# Minibinder mutants against a BrnT family toxin

The target is a BrnT family toxin from Phyllobacterium.

Target sequence: MSKFEWDEEKAKRNLRKHGVAFEILDQFEFDTAIEWIDDRYDYGEERIIATAFAGNKLYRLVYTMRGFAPRAISLREANRKEVDEYVRAKKQNMD

Starting binder sequence: EPSPIFGEVRKEFPWLSLEEIFFLVQIKRTLRRYKNGKITKEQAIKKIKEVIKYYKEYLKFIAQ

A model of the two together, with the target as the first chain:
């Protein structure tokens, strides 16, 4: 399913900080994700924020495209605001 | 602004591979950002050329 790449040190930091292992990205549901660009800084690369389910929880993923595959930068459970934004975006697409 | 862009491309082109969908998503996102005034025409063309370059490299990779 997922062909994510990641830096193992970033994955360890992410697990320590957010309690989420990058391996759950095998279940990340891109088909129903909502996405936007992280414009806060010029990272020298396009950084994408995606909100989607993996299993039974909603997650916020930050990733970039490096060559052939998405590369995970950070992953955490979606907060209430992000859940509300996801639900709102889904209602618009149903219409 | 949040967008279901991946799902839109998947729905239109369900036979494409995951990598092909990601390439198309990058193109569509870039064009949308140009249309919405978020990037210049030069920036959009540069990004699209980059995405096409990576797609050609991808095709060579899978042909091996």
């Amino acid at each position: 399913m997922s062909k994510f790449e990641w830096d193992e040190e970033k994955a360890k930091r992410n697990l320590r900080k957010h309690g989420v292992a990058f391996e759950i990205l095998d279940q990340f549901e891109f088909d129903t994700a909502i996405e936007w660009i992280d414009d806060r800084y010029d990272y020298g690369e396009e950084r994408i924020i995606a909100t989607a389910f993996a299993g039974n929880k909603l997650y916020r993923l930050v990733y970039t495209m490096r060559g052939f595959a998405p590369r995970a930068i950070s992953l955490r459970e979606a907060n209430r605001k992000e859940v509300d934004e996801y639900v709102r975006a889904k209602k618009q697409n149903m219409d | 602004e949040p967008s279901p862009i991946f799902g839109e491309v998947r729905k239109e082109f369900p036979w494409l591979s995951l990598e092909e969908i990601f390439f198309l998503v990058q193109i569509k996102r870039t064009l949308r950002r140009y249309k919405n005034g978020k990037i210049t025409k030069e920036q959009a063309i540069k990004k699209i050329k980059e995405v096409i370059k990576y797609y050609k490299e991808y095709l060579k990779f899978i042909a091996q």

Every structure and binding effect described here is computed, and none is measured.

## The binder's helices and N-terminal loop

Should the binder carry R10N+Y58M, its predicted affinity will fall relative to the starting design, the first incumbent. Binder Arg10, in helix 1, forms a salt bridge with target Asp31, while Tyr58, in helix 3, rests against target Phe68. The mutant cannot be placed reliably on the target. Removing a charge or an aromatic ring could each be costly, and the pair does not tell them apart.

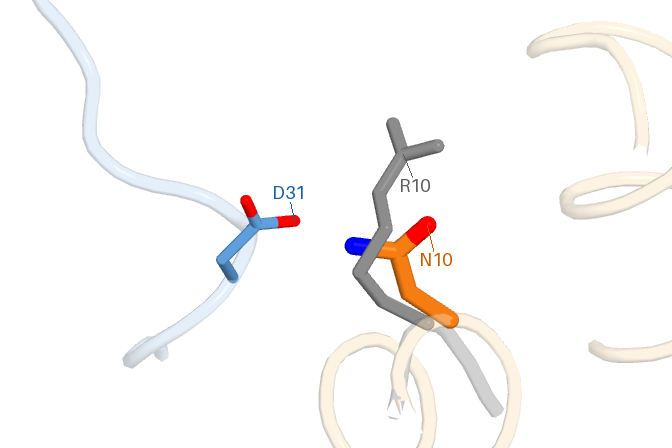
R10N beside target Asp31, with the old side chain in gray, the new one in orange and target residues in blue. The close-ups each come from a single predicted structure, whose polar contacts are dashed; a bond that most other predictions lack is treated as absent in the text.

If we introduce R33I, we see roughly steady binding in the model. Binder Arg33, in helix 2, lies against target Ile37 and pairs with Asp39. Isoleucine keeps the nonpolar contact but loses the salt bridge. Elsewhere, binder Gly7 gains a backbone hydrogen bond to target Asp31 and helix 3 loses some contact with target Phe68, so gains and losses may cancel. The incumbent stays.

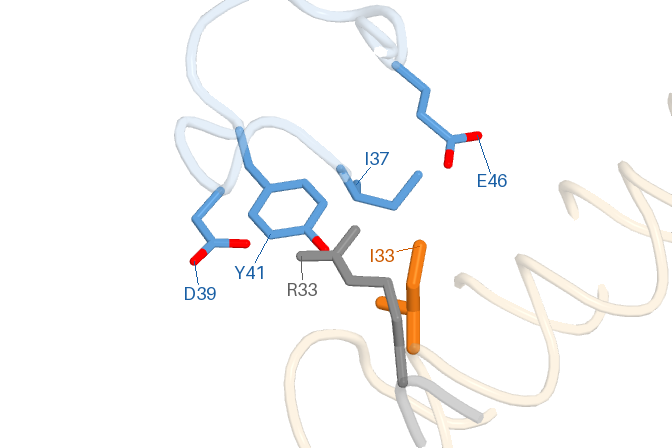
R33I with target Ile37, Asp39, Tyr41 and Glu46.

Set against the incumbent, P4F+R10K is predicted to bind better. Pro4, in the binder's N-terminal loop, touches target Ile34 and Asn93. Phenylalanine keeps these and also reaches target Ala33, Ala89 and Lys90, spanning a strand and a helix. Binder Lys10 preserves the salt bridge to target Asp31. The ring's broader packing is a plausible explanation, though neither mutation is tested alone. Both carry forward.

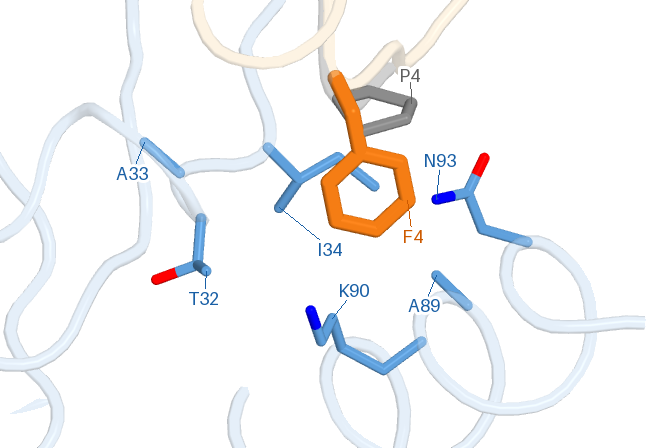
P4F among target Thr32, Ala33, Ile34, Ala89, Lys90 and Asn93.

With E19R+E57Q, affinity is expected to fall. Binder Glu19, in helix 2, touches target Phe68. Arginine instead contacts target Met1 and Ala69 and hydrogen-bonds to the backbone of Ser2. In helix 3, binder Glu57 has no stable contact, whereas Gln57 meets target Phe68. The added contacts do not explain the decline. Charge might, since Glu19 pairs with target Lys3 in the starting design, but both mutations are discarded without being separated.

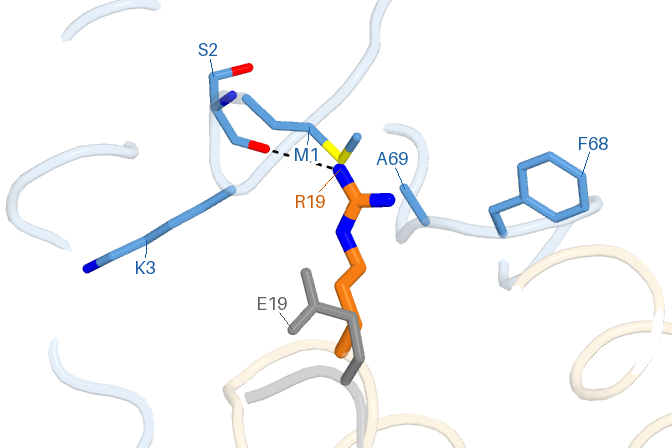
E19R near target Met1, Ser2, Lys3, Phe68 and Ala69.

Introducing P2S+I5V gives looser predicted binding. In the binder's loop, Ser2 lies against target Ile34 and Trp36, as proline does. In helix 1, Val5 packs against target Glu35, which Ile5 only grazes. Both replacements have less nonpolar surface to bury, but the contacts show no clear cause, and the incumbent remains.

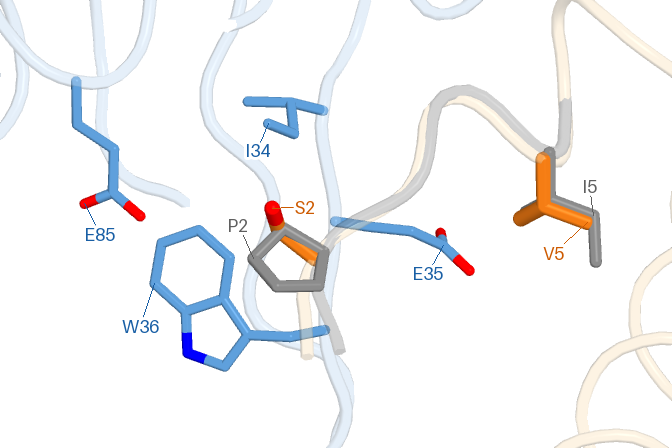
P2S+I5V with target Ile34, Glu35, Trp36 and Glu85.

## Around target Phe68 and the Glu35 strand

The Y54I mutant is judged a better binder than the incumbent in the prediction. Tyrosine and isoleucine at this helix 3 position both sit against Gly67 and Phe68 in a target loop. With the partners unchanged, the gain may come from a compact, branched side chain fitting the loop more comfortably. Y54I joins the incumbent.

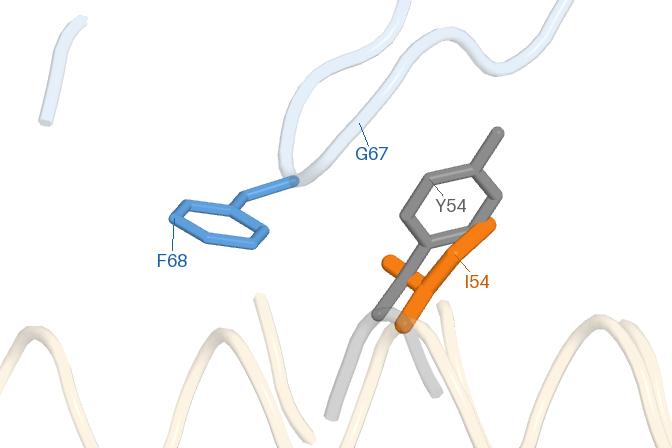
Y54I against target Gly67 and Phe68.

Should the binder carry R29K+Y58I, its predicted affinity will fall sharply. Binder Arg29, in helix 2, forms salt bridges with target Glu35 and Glu46 and lies along Ile37 and Ile48. Binder Tyr58 contacts target Phe68. No dependable complex emerges for the mutant. Lysine keeps the charge but lacks arginine's broad guanidinium group, and isoleucine lacks tyrosine's ring. Either could be responsible, and neither is kept.

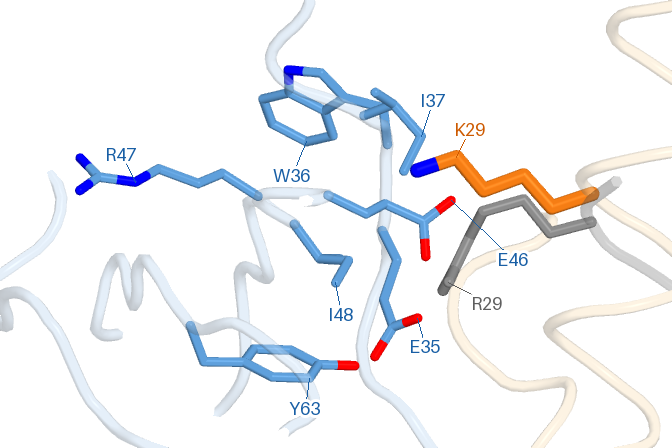
R29K, laid onto the incumbent's pose, with target Glu35, Ile37, Glu46, Ile48 and Tyr63.

If we introduce F4M, the model shows looser binding. Methionine in the binder's loop still reaches target Ile34, Ala89, Lys90 and Asn93, but gives up phenylalanine's contacts with Thr32 and Ala33. Neighboring binder Ile5 also loses target Glu35. A broad, rigid ring seems to cover this patch better than a flexible chain, and Phe4 stays.

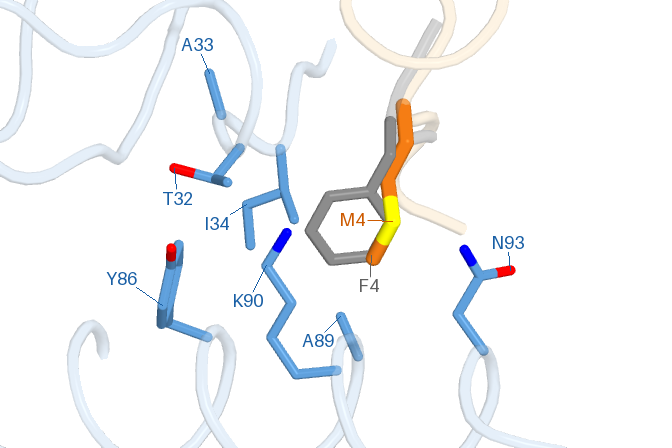
F4M among target Thr32, Ala33, Ile34, Ala89, Lys90 and Asn93.

Compared with the incumbent, S3K is predicted to bind far worse. The backbone of binder Ser3 hydrogen-bonds to the backbone of target Glu35, on a strand. Lysine retains that bond, and binder Pro2 even gains contact with target Glu85, so the contacts leave the large drop unexplained. Serine may help shape the turn into helix 1, as it often does at helix starts. It is retained.

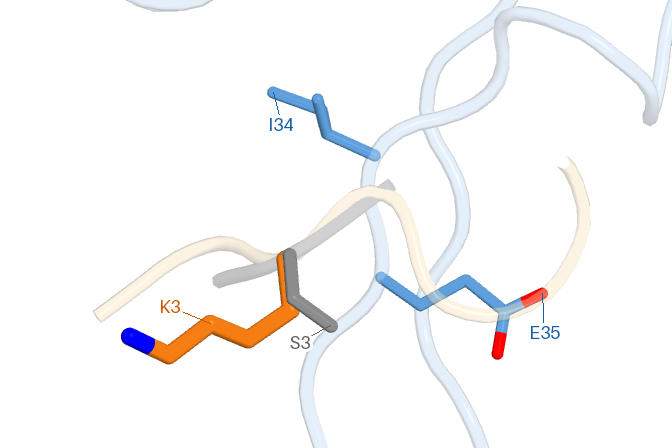
S3K beside target Ile34 and Glu35.

With R29E, expected affinity drops steeply, and the binder's placement becomes uncertain. Binder Arg29 pairs with target Glu35 and Glu46, so glutamate would put a negative charge between acidic partners. Its shorter chain would also offer less to target Ile37 and Ile48. This single mutation shows that position 29 matters in its own right, and arginine stays.

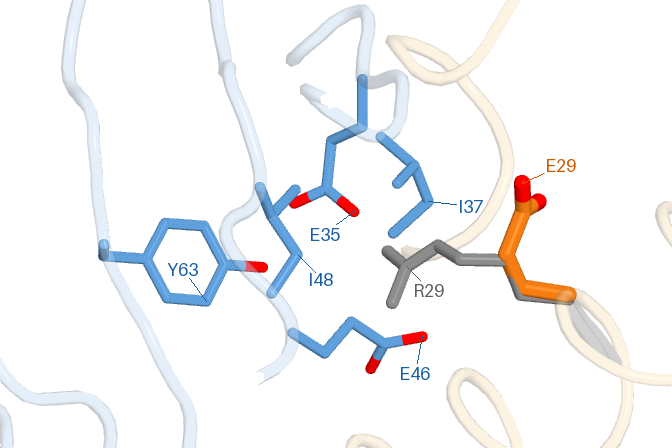
R29E, laid onto the incumbent's pose, with target Glu35, Ile37, Glu46, Ile48 and Tyr63.

Introducing R33I again, now alongside Phe4, Lys10 and Ile54, gives looser predicted binding. As before, binder position 33 keeps target Ile37 and loses the salt bridge to Asp39. New contacts, from binder Arg29 to target Tyr63 and from binder Ile39 to target Tyr41, evidently do not compensate. The same mutation is neutral in the starting design, so the value of this salt bridge appears to depend on the surrounding interface. Arg33 remains.

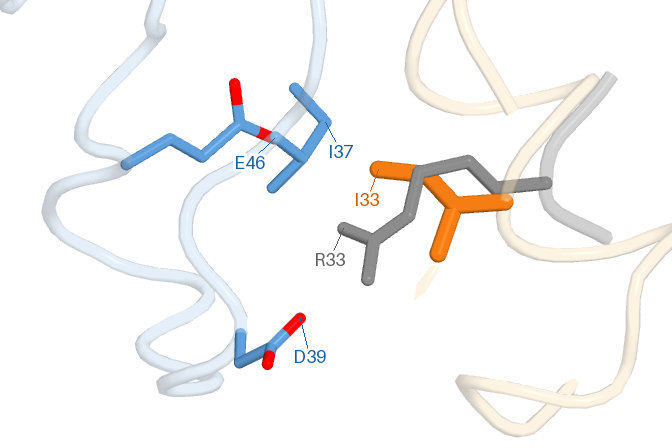
R33I with target Ile37, Asp39 and Glu46.

The G7H+K47R mutant is computed to bind far worse than the incumbent. In helix 1, binder Gly7 only brushes target Phe30 and Asp31, and histidine brushes just Asp31. In helix 3, binder Arg47 keeps lysine's salt bridge to target Glu46. Binder Lys38 gains a salt bridge to target Asp39, but binder Phe6 and Lys10 lose target Asp31, and binder Leu18 loses target Lys3. Histidine may crowd helix 1 away from the target, although the arginine cannot be cleared. Both are dropped.

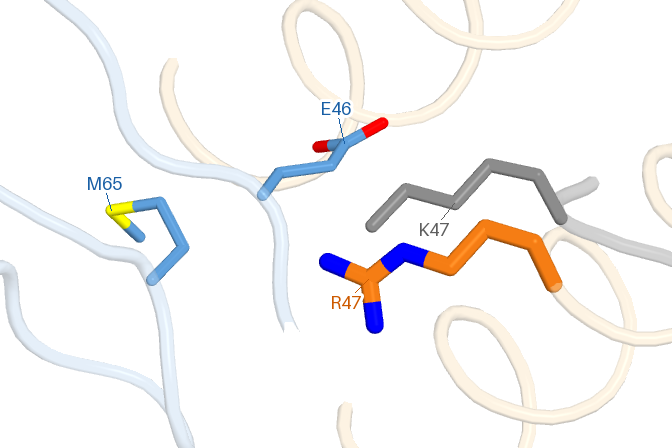
K47R near target Glu46 and Met65.

## Helices 2 and 3 at the target's Met65 and Phe68

Should the binder carry F23L, its predicted affinity will rise. Phenylalanine and leucine at this helix 2 position both contact target Phe68, and the only listed change nearby in the model's interface is that binder Phe6 loses target Asp31. The contacts therefore do not explain the gain. A smaller hydrophobic side chain may fit more easily among the binder residues surrounding target Phe68. F23L enters the incumbent.

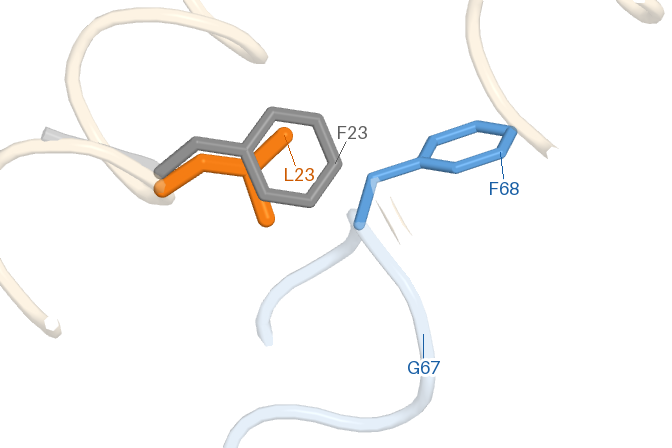
F23L beside target Gly67 and Phe68.

If we introduce Q26F+F61I, we see much looser binding in the model. In helix 2, binder Phe26 meets target Met65 as glutamine does, while in helix 3, Ile61 loses phenylalanine's contact with target Phe68. Binder Val51 and Tyr55 pick up target Gly67 and Phe68, respectively, but binder Phe22 loses target Tyr63 and binder Leu23 loses target Phe68. This suggests a shifted fit, caused by added bulk at 26, the missing ring at 61, or both. The incumbent stands.

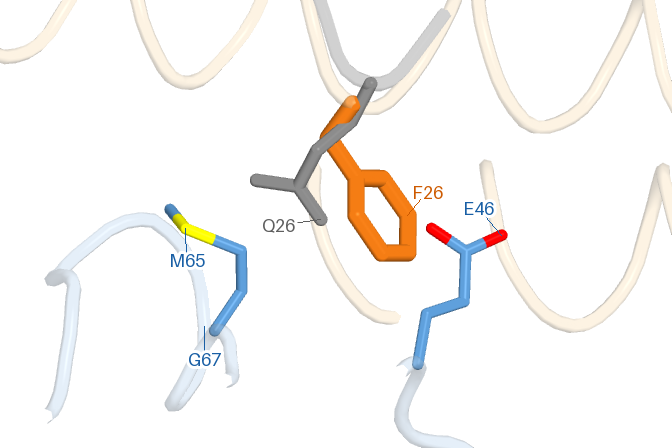
Q26F with target Glu46, Met65 and Gly67.

Against the incumbent, F61E is predicted to bind worse. Glutamate in binder helix 3 still touches target Phe68, but it replaces an aromatic neighbor with a charged group that prefers water. The contact persists, probably with poorer chemistry, and Phe61 is kept.

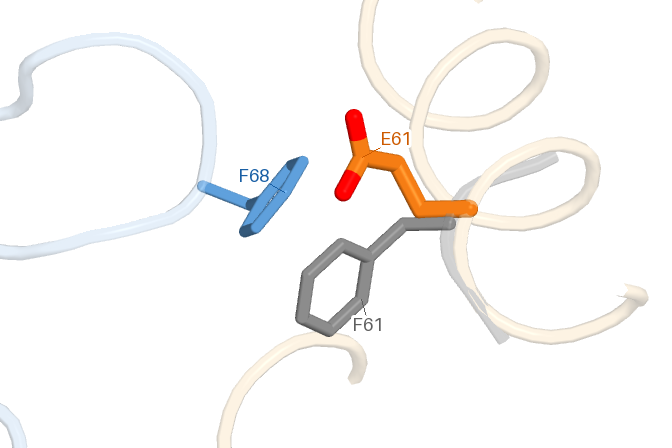
F61E beside target Phe68.

## The target's Glu85, Phe68 and Phe30 surfaces

With P2K, affinity is expected to rise. Lysine in the binder's loop keeps proline's contacts with target Ile34 and Trp36 and adds a salt bridge to Glu85, on a target helix. Its hydrocarbon stem can cover nonpolar surface while its tip reaches the acid. That likely explains the gain, and the short serine tried earlier lacks this reach. P2K is adopted.

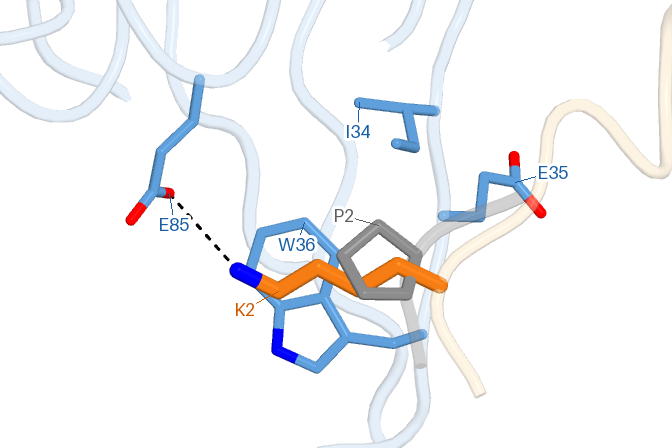
P2K with target Ile34, Glu35, Trp36 and Glu85.

Introducing Y58D gives much looser predicted binding. Aspartate still touches target Phe68, but binder Ile54 and Phe61 both lose that residue, and binder Phe22 loses target Tyr63. Tyrosine's ring seems to support the hydrophobic cluster in a way a short, charged side chain cannot. This agrees with the poor predictions for the double mutants carrying Met58 or Ile58. Tyr58 stays.

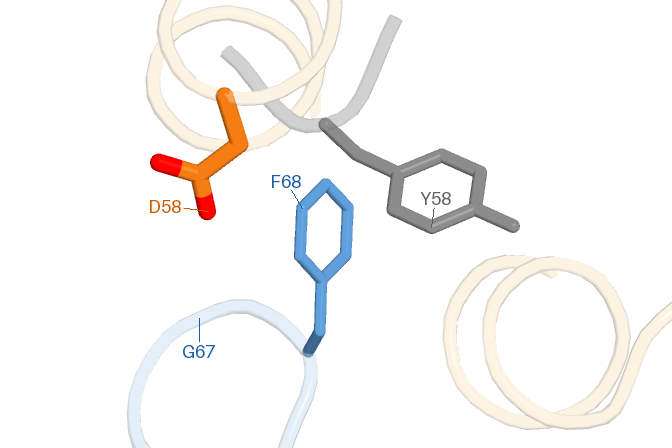
Y58D beside target Gly67 and Phe68.

The F6W mutant is computed to bind far worse than the incumbent. Tryptophan in binder helix 1 keeps phenylalanine's contact with target Phe30 and adds hydrogen bonds to target Glu35 and Tyr63. These contacts do not account for the loss. The larger ring may strain a snug site, showing that added hydrogen bonds need not improve a prediction. Phe6 remains.

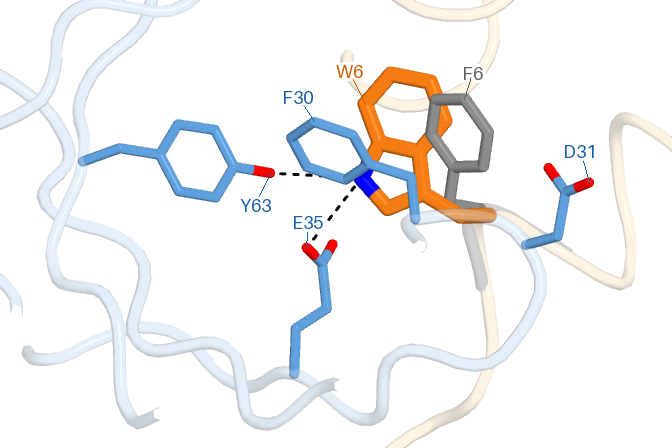
F6W among target Phe30, Asp31, Glu35 and Tyr63.

## The whole interface

The best design carries P2K+P4F+R10K+F23L+Y54I. It is predicted to bind far better than the starting design, and its interface is modelled with confidence.

Final binder sequence: EKSFIFGEVKKEFPWLSLEEIFLLVQIKRTLRRYKNGKITKEQAIKKIKEVIKIYKEYLKFIAQ

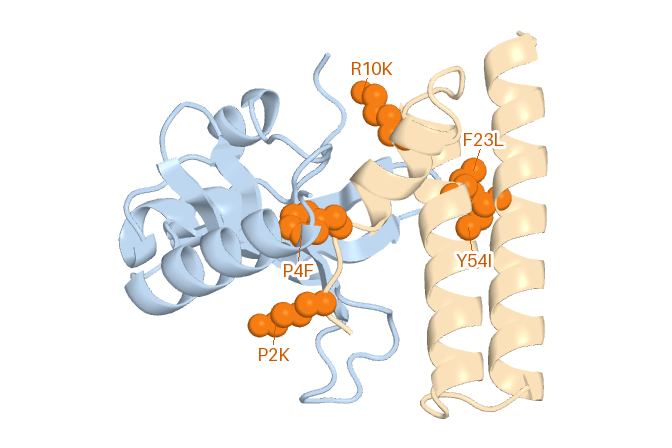
The final complex, with the target in pale blue, the binder in pale orange and side chains that differ from the start as orange spheres.

In the binder's N-terminal loop, the predictions favor lysine at 2, reaching across target Ile34 and Trp36 to Glu85, serine at 3, and phenylalanine at 4 between the target's Ile34 strand and Ala89 helix. Binder Phe6 and Phe22 cover target Phe30, with Phe22 also meeting target Tyr63, Met65 and Pro70, though it is never varied.

Along the target's acidic residues, the predictions favor positive side chains, most clearly binder Arg29 at target Glu35 and, depending on context, binder Arg33 at target Asp39. Binder Lys10 and Lys47 pair with target Asp31 and Glu46, but neither is tested alone. Around target Phe68, they favor a mixed hydrophobic cluster on the binder: aliphatic side chains at 23 and 54, and aromatic rings at 58 and 61.

The predictions disfavor acidic side chains at binder positions 29, 58 and 61, lysine at 3, methionine at 4 and tryptophan at 6. Throughout, a side chain's size and chemistry appear to matter more than whether it simply keeps or adds a contact.